Client: My target is 2-deoxyribose-5-phosphate aldolase from Weissella hellenica: MDLNHFLEHTTLNRAASKQEVDQVVKEARDNHFYSVVVNSKWVSYVSKQLLLSPVKTICMITTDATNDKIIEVNEAIENGAEELSVLLNIDELKAGHYEIVYAEINALVATAHQAGTLLTVMIATDCLTDKEIVTASQIIADTNADCKKIKIIGNIQNTIEAETMIAIGAERVGANDSMAIIGKA

My starting binder is a nanobody, numbered sequentially along its chain: QVQLVESGGGPVEAGGSLRLSCAASGRTFSDYAMAWFRQAPGKEREFLSVLKGLFQPESIADSVKGRFTMSRDPAKITVYLQMNGLKPEDTAVYYCAAMDRRSRAPPDDPDGYDDWGQGTQVTVSS

Predicted complex (target, then binder):
Amino acid sequence: MDLNHFLEHTTLNRAASKQEVDQVVKEARDNHFYSVVVNSKWVSYVSKQLLLSPVKTICMITTDATNDKIIEVNEAIENGAEELSVLLNIDELKAGHYEIVYAEINALVATAHQAGTLLTVMIATDCLTDKEIVTASQIIADTNADCKKIKIIGNIQNTIEAETMIAIGAERVGANDSMAIIGKA
Amino acid sequence: QVQLVESGGGPVEAGGSLRLSCAASGRTFSDYAMAWFRQAPGKEREFLSVLKGLFQPESIADSVKGRFTMSRDPAKITVYLQMNGLKPEDTAVYYCAAMDRRSRAPPDDPDGYDDWGQGTQVTVSS
Repeated sequence: MDLNHFLEHTTLNRAASKQEVDQVVKEARDNHFYSVVVNSKWVSYVSKQLLLSPVKTICMITTDATNDKIIEVNEAIENGAEELSVLLNIDELKAGHYEIVYAEINALVATAHQAGTLLTVMIATDCLTDKEIVTASQIIADTNADCKKIKIIGNIQNTIEAETMIAIGAERVGANDSMAIIGKA
Repeated sequence: QVQLVESGGGPVEAGGSLRLSCAASGRTFSDYAMAWFRQAPGKEREFLSVLKGLFQPESIADSVKGRFTMSRDPAKITVYLQMNGLKPEDTAVYYCAAMDRRSRAPPDDPDGYDDWGQGTQVTVSS
């Protein structure tokens, strides 16, 4: 199993320099990570750098309100994003407002699919109980989101932790320091 | 899976121009990276150009840069290859190909493309 293909190499610092973004892109290409994940500011630039690479350009959707997320999705698509990623709405999940979580995901997925772009939902597991993770996974599975298994982000620091997440069902793992995970830091 | 049909090939004089078309049907056009390849007699398929999606810029092979341009019509499910300054060395069967956006293959690797047209012959006379 090639761990590198499960890693979404992530840089979301809006103050990142071009040099920092170039390094993230170089690392993803050289190590064959699944993707580079950036905020909307960097989508156009990164997409151009990855034109002949199998590495995907993913935009993380960072706005809060559903209507603002839809706008950001459309802008990211227009700037060359190949996939969109959105964090599960933990606040609504914990409040038991499952219909709101479901409706938001499906609205975003419908927007992305209309443009032929994939949208996946990422679970930030640090703040969730095991029961909440199961509930979130069931909600996501009932949507049209493009992940067959769960996608996670969390405090993953090394190969063993990443492989453990994959073995228990994660389809992809988002990380800021994918080089440390594969032992090349 | 998508079905692809190329058209617009034929004989042309050296220095002339042709525009090839590739009509796609089946799944939506934006689900696929679309590429042009060619195969001259006795040679392997050569990558020419790719559009990874509606909004990604064209990547084009150095051997034809400045002469060939790939485009797509967002109102139609069609990609085009505009070929200018044609030379006898451009004589080949030209293929349109599609790669699923979830693929992990390099966009210039013909082995990564699952769906191919039947090809259209371009013959450049001197």

How does it sit?

Consultant: The structures and binding effects here are all computed and would need confirming by experiment. The binder's CDR3 lies across target L52, S53, P54 and K56, reaching H5, Y34 and D146. CDR2 covers target L51 and the stretch from I77 to E82, where binder K52 forms a salt bridge with E82. CDR1 meets target G116.

Client: Take R104M/P106W in CDR3. R104 rests against target H5 and Y34, and P106 against P54. Does this affect binding?

Consultant: It seems to: predicted binding improves, so this becomes the parent, the design that further edits build on. M104 keeps both contacts and adds target P54, while W106 spreads over H32, S53 and P54. A flexible nonpolar chain and a broad ring probably cover this ring-rich patch better, though their contributions can't be separated.

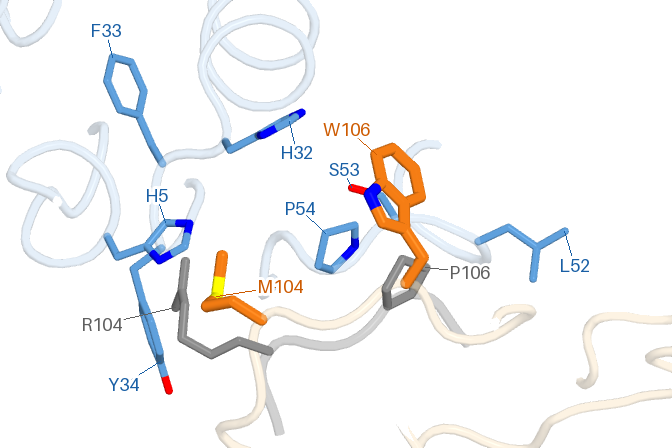
R104M/P106W near target H5, H32, Y34 and P54, with old side chains gray, new ones orange and target residues blue. Dashes in these pictures mark polar contacts in a single prediction; the text goes by what most predictions agree on, which may be fewer bonds.

Client: Characterise R102Q/P107D. In CDR3, R102 hydrogen-bonds to the target's D146 backbone and pairs with E171, while P107 lies on L52, S53 and P54.

Consultant: Severely impaired binding is predicted, with no reliable placement on the target. Glutamine cannot form the salt bridge, and aspartate brings charge to a largely nonpolar patch. Either could be responsible.

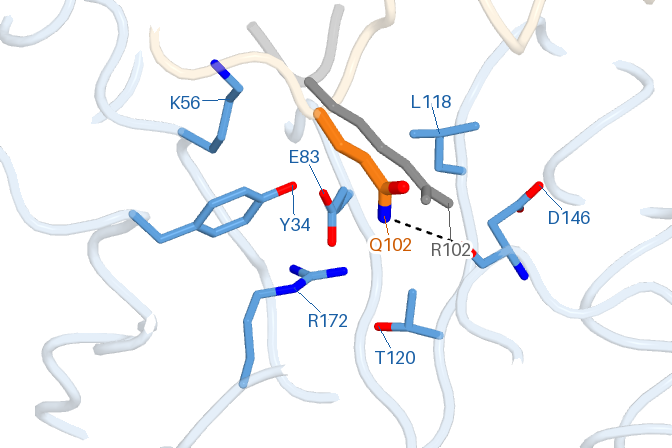
R102Q with target Y34, K56, D146 and R172.

Client: What would you expect from Q56E/W106P? Q56 in CDR2 hydrogen-bonds to the backbone of target G80 and A81 and touches E82. W106 covers H32, S53 and P54.

Consultant: Probably much weaker binding, and the model settles on no convincing arrangement. Glutamate would face the like charge of target E82, while proline gives up the tryptophan's broad surface.

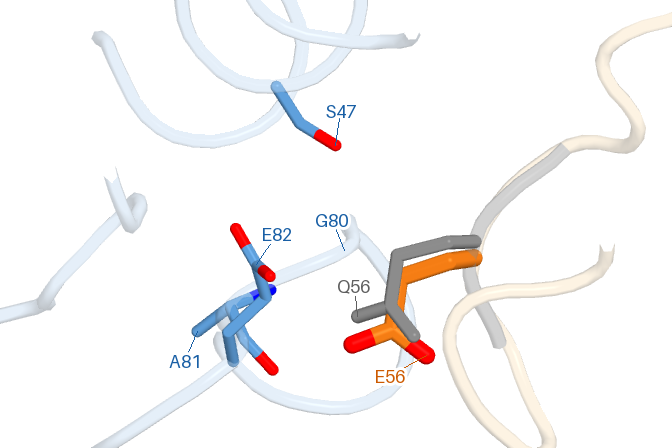
Q56E with target G80, A81 and E82.

Client: Would S30A/D108G compromise the hold? S30 in CDR1 sits against target G116, and D108 in CDR3 grazes L52.

Consultant: Yes, it is predicted to loosen. A30 still meets G116, and G108 has no consistent contact. So little changes that the contacts don't explain it, though glycine might make the loop floppier.

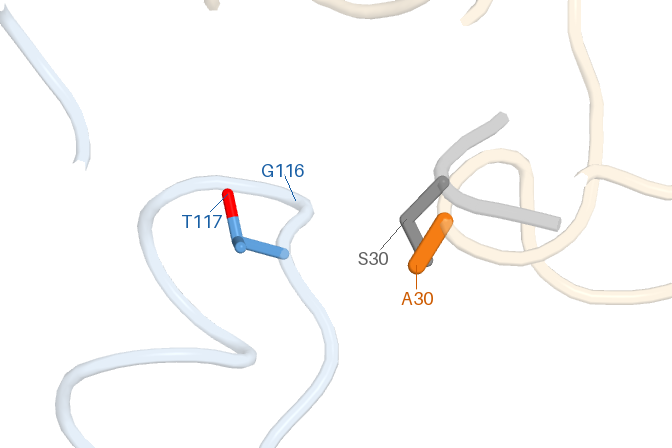
S30A with target G116 and T117.

Client: Tell me whether L54F/S103T affects binding. L54 in CDR2 just brushes target A115, and the backbone of S103 in CDR3 hydrogen-bonds to K56.

Consultant: It seems to: modelled binding weakens. T103 keeps the bond, but F54 finds no lasting partner. Binder Q56 loses its bond to target A81, and P107 its contact with P54, although W106 gains L52. The bulkier side chains may nudge the loops out of place.

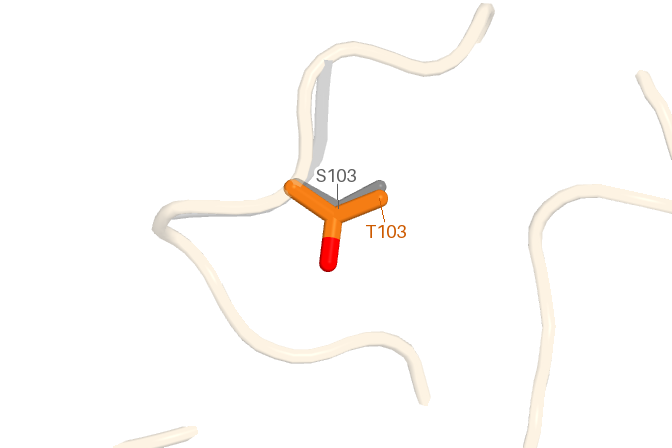
Close-up of S103T, with no target residue near enough to draw.

Client: Characterise L54I/F55L/S59R/D108R. L54 and D108 skim target A115 and L52 respectively. In CDR2, F55 lies against target I77 and E78, and S59 against L51 and L52.

Consultant: Impaired binding, by prediction. I54 now packs against A115, L55 trades E78 for A115, and both arginines keep the old contacts. However, binder Q56 loses target G80, and P57 loses L51. CDR2 may be shifting toward A115 at the expense of its other footholds.

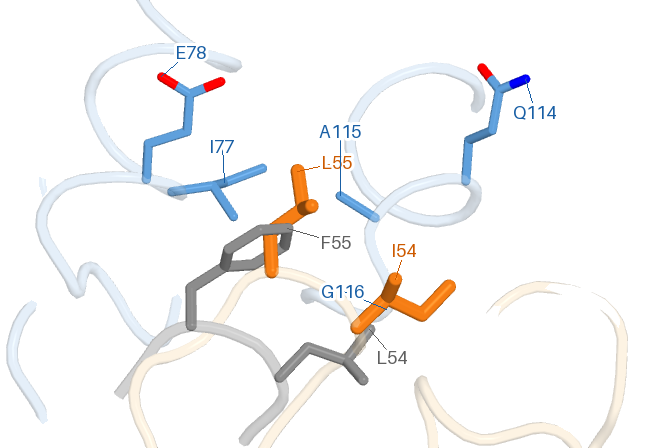
F55L/L54I with target I77, E78 and A115.

Client: What might L54M/R101E/R102L/A105I do? L54 and CDR3's A105 only graze target A115 and P54 respectively. R101, also in CDR3, hydrogen-bonds to target K56, E82 and G116, and R102 engages D146 and E171.

Consultant: Probably weaken binding greatly, with no dependable fit predicted. Two positive charges vanish and a negative one appears near acidic target residues, a plausible cause that these combined edits cannot establish.

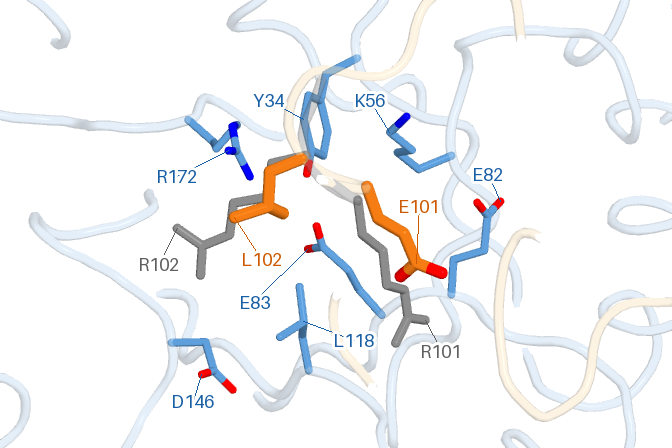
R102L/R101E laid onto the parent's pose, with target K56, E82, E83 and D146.

Client: Would S30L/Q56S/M104R/W106P compromise the hold? S30 meets target G116, and Q56 bonds to G80 and A81. M104 and W106 cover the patch around H5, H32, Y34 and P54.

Consultant: Very likely, and badly: the model cannot place the binder with confidence. This undoes both earlier CDR3 edits. The starting design does dock with R104 and P106, so the larger L30 or shorter S56 probably adds to the damage.

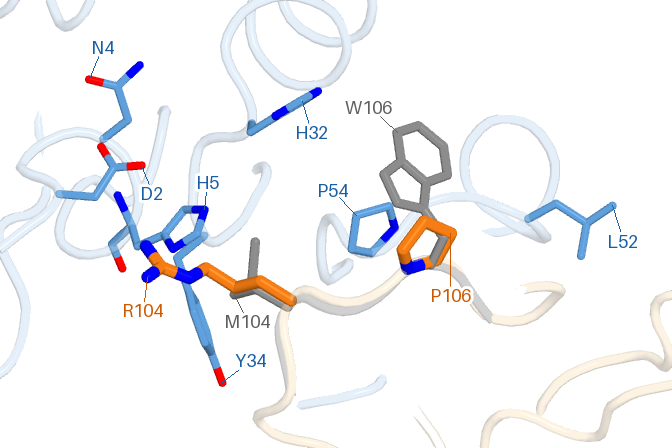
M104R/W106P laid onto the parent's pose, with target H5, H32, Y34 and P54.

Client: Does S30R/M104D affect binding? S30 touches target G116, and M104 touches H5, Y34 and P54.

Consultant: It seems to: predicted binding drops. R30 contacts target H113 instead of G116, and D104 retains only H5. A short, charged side chain is probably a poor cover for Y34 and P54, though R30 may share the cost.

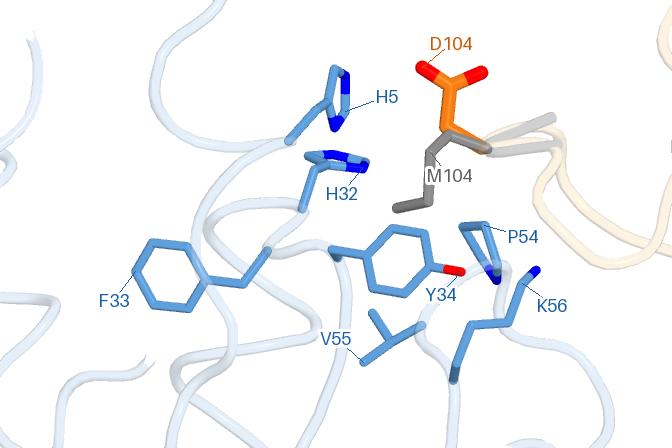
M104D with target H5, Y34, P54 and K56.

Client: Characterise F55E/S59T/R102I/A105I. F55 rests on target I77 and E78, and S59 on L51 and L52. R102 engages D146 and E171, and A105 brushes P54.

Consultant: Greatly impaired binding is expected, and no trustworthy complex emerges. Glutamate would put a negative charge beside target E78, and isoleucine cannot replace arginine's salt bridge.

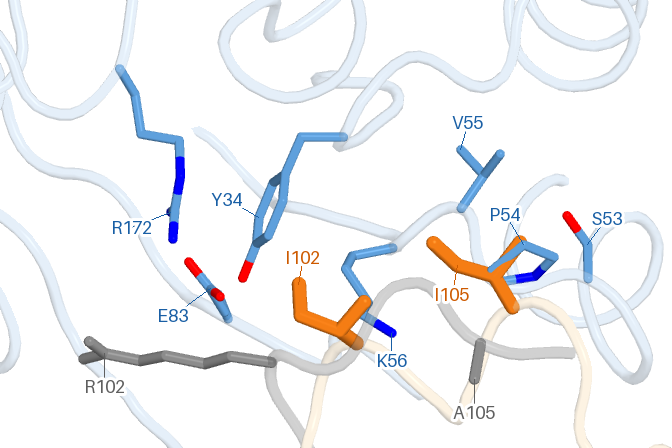
R102I/A105I laid onto the parent's pose, with target Y34, P54, K56 and R172.

Client: What would you expect of M104N/W106P? Both old side chains touch target P54, with M104 also on H5 and Y34, and W106 on H32 and S53.

Consultant: Probably far weaker binding, with the binder's position left uncertain. Both replacements are smaller and asparagine is polar, so much of this patch would presumably be uncovered.

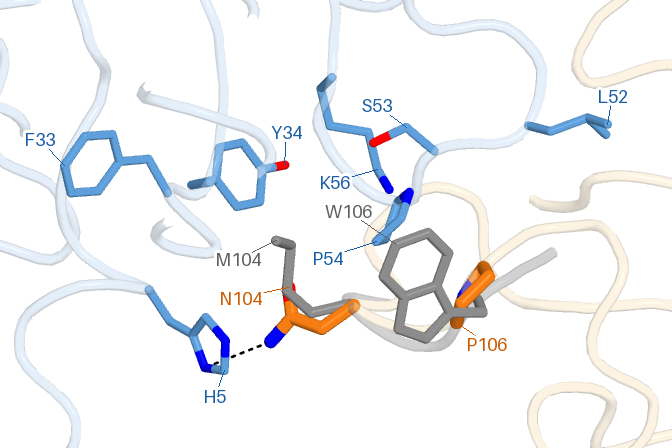
M104N/W106P with target H5, Y34, S53 and P54.

Client: Would S103D/P107I compromise the hold? S103 bonds through its backbone to target K56, and P107 sits on L52, S53 and P54.

Consultant: Yes, severely, according to the prediction, which finds no clear docking position. Aspartate could in principle keep a backbone bond, and isoleucine is nonpolar, so the trouble may be loop shape, which proline helps fix.

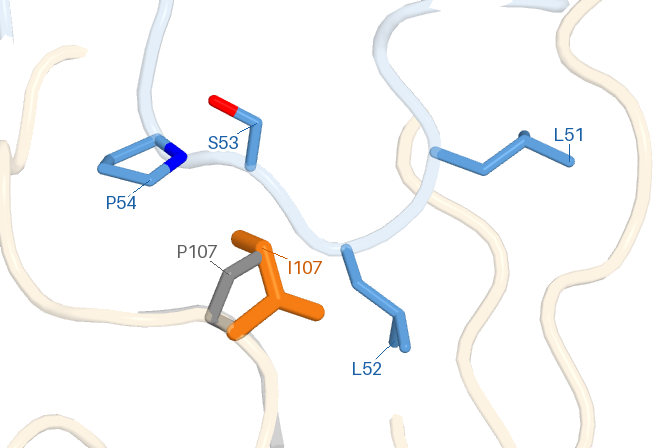
P107I with target L51, L52, S53 and P54.

Client: Tell me whether L54M/F55L/S103N/D108P affects binding. F55 contacts target I77 and E78, S103 bonds to K56, and L54 and D108 lightly touch A115 and L52 respectively.

Consultant: It seems to: computed binding falls sharply, and no credible fit remains. An earlier design still docks with L55, so that edit alone is an unlikely explanation. N103 or the rigid P108 might distort CDR3.

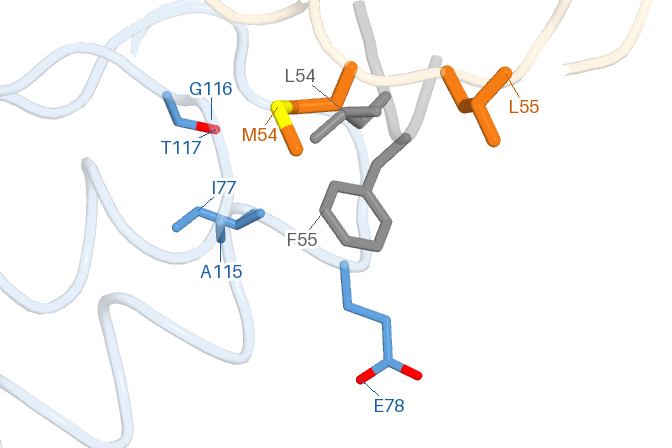
F55L/L54M laid onto the parent's pose, with target I77, E78 and A115.

Client: Characterise S30D/F55Y/P57A/S59G. S30 meets target G116, and F55 meets I77 and E78. CDR2's P57 lies on L51, and S59 on L51 and L52.

Consultant: Greatly improved binding is predicted, making this the new parent. D30 touches target H113 as well as G116, Y55 keeps I77, and A57 and G59 have no stable contacts. Binder K52 gains a bond to the target's V55 backbone and R101 gains contact with L118, while Q56 loses its backbone bonds and R101 its bond to E82. The smaller residues may let CDR2 settle differently, but the contacts don't fully explain the gain, and no single edit can take credit.

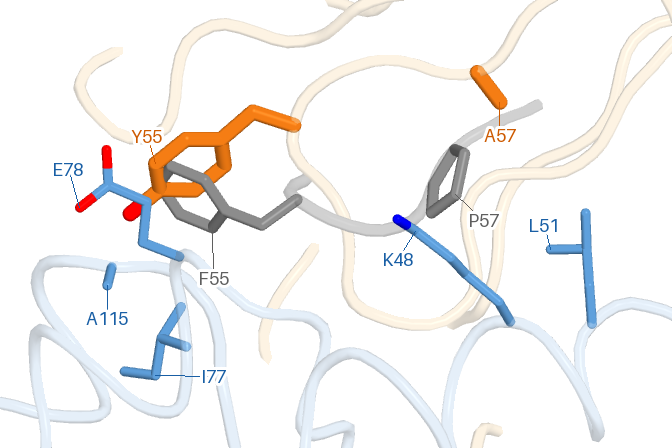
F55Y/P57A with target L51, I77 and E78.

Client: What would D30Q/K52N/G53L/R101K do? D30 touches target H113 and G116. K52 pairs with E82 and bonds to the backbone of L50, S53 and V55, while its neighbour G53 skims I77 and G80 to E82. R101 engages K56, G116 and L118.

Consultant: Probably weaken binding drastically, leaving no well-defined complex. Asparagine lacks lysine's reach and charge, and leucine may not fit where glycine does. The other edits could contribute too.

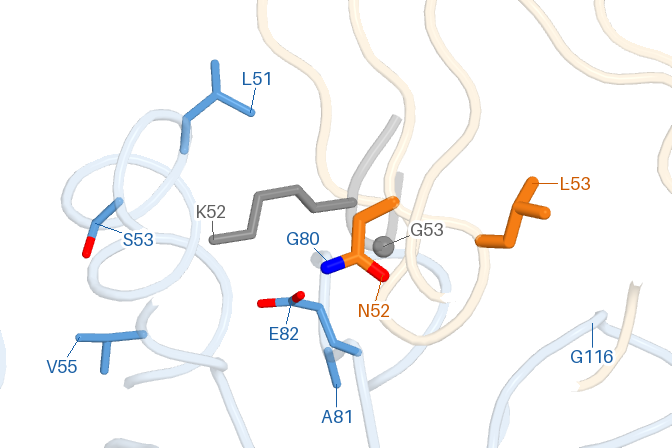
K52N/G53L laid onto the parent's pose, with target S53, V55, G80 and E82.

Client: Which design comes out best overall?

Consultant: The one carrying S30D/F55Y/P57A/S59G/R104M/P106W. It is predicted to bind far better than the start, with moderate confidence in the modelled interface.

Its sequence is: QVQLVESGGGPVEAGGSLRLSCAASGRTFDDYAMAWFRQAPGKEREFLSVLKGLYQAEGIADSVKGRFTMSRDPAKITVYLQMNGLKPEDTAVYYCAAMDRRSMAWPDDPDGYDDWGQGTQVTVSS

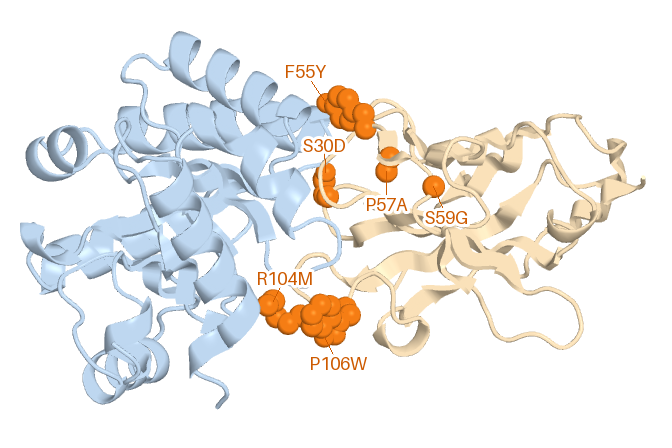
The whole final complex, with the target pale blue, the binder pale orange and side chains that differ from the start as orange spheres.

Client: So what does this target want from a binder?

Consultant: The predictions favor broad, mostly nonpolar cover over target H5, H32, Y34 and L52 to P54, supplied by binder M104, W106 and P107. They also favor long, positive side chains: binder K52 reaching target E82 and nearby backbone, R101 by G116 and L118, and R102 by D146, although it ends up close to the like-charged R172. Binder S103 and R101 hold target K56 through their backbones.

The best model also has an aromatic ring at binder position 55 against target I77, aspartate at 30 beside H113, and small residues at 57 and 59.

Since the edits come in groups, the cautions are inferences. The predictions argue against shrinking binder 104 or 106, replacing P107, enlarging G53 or S103, removing the positive charges at 52, 101 and 102, and placing acidic side chains beside target E78 or E82.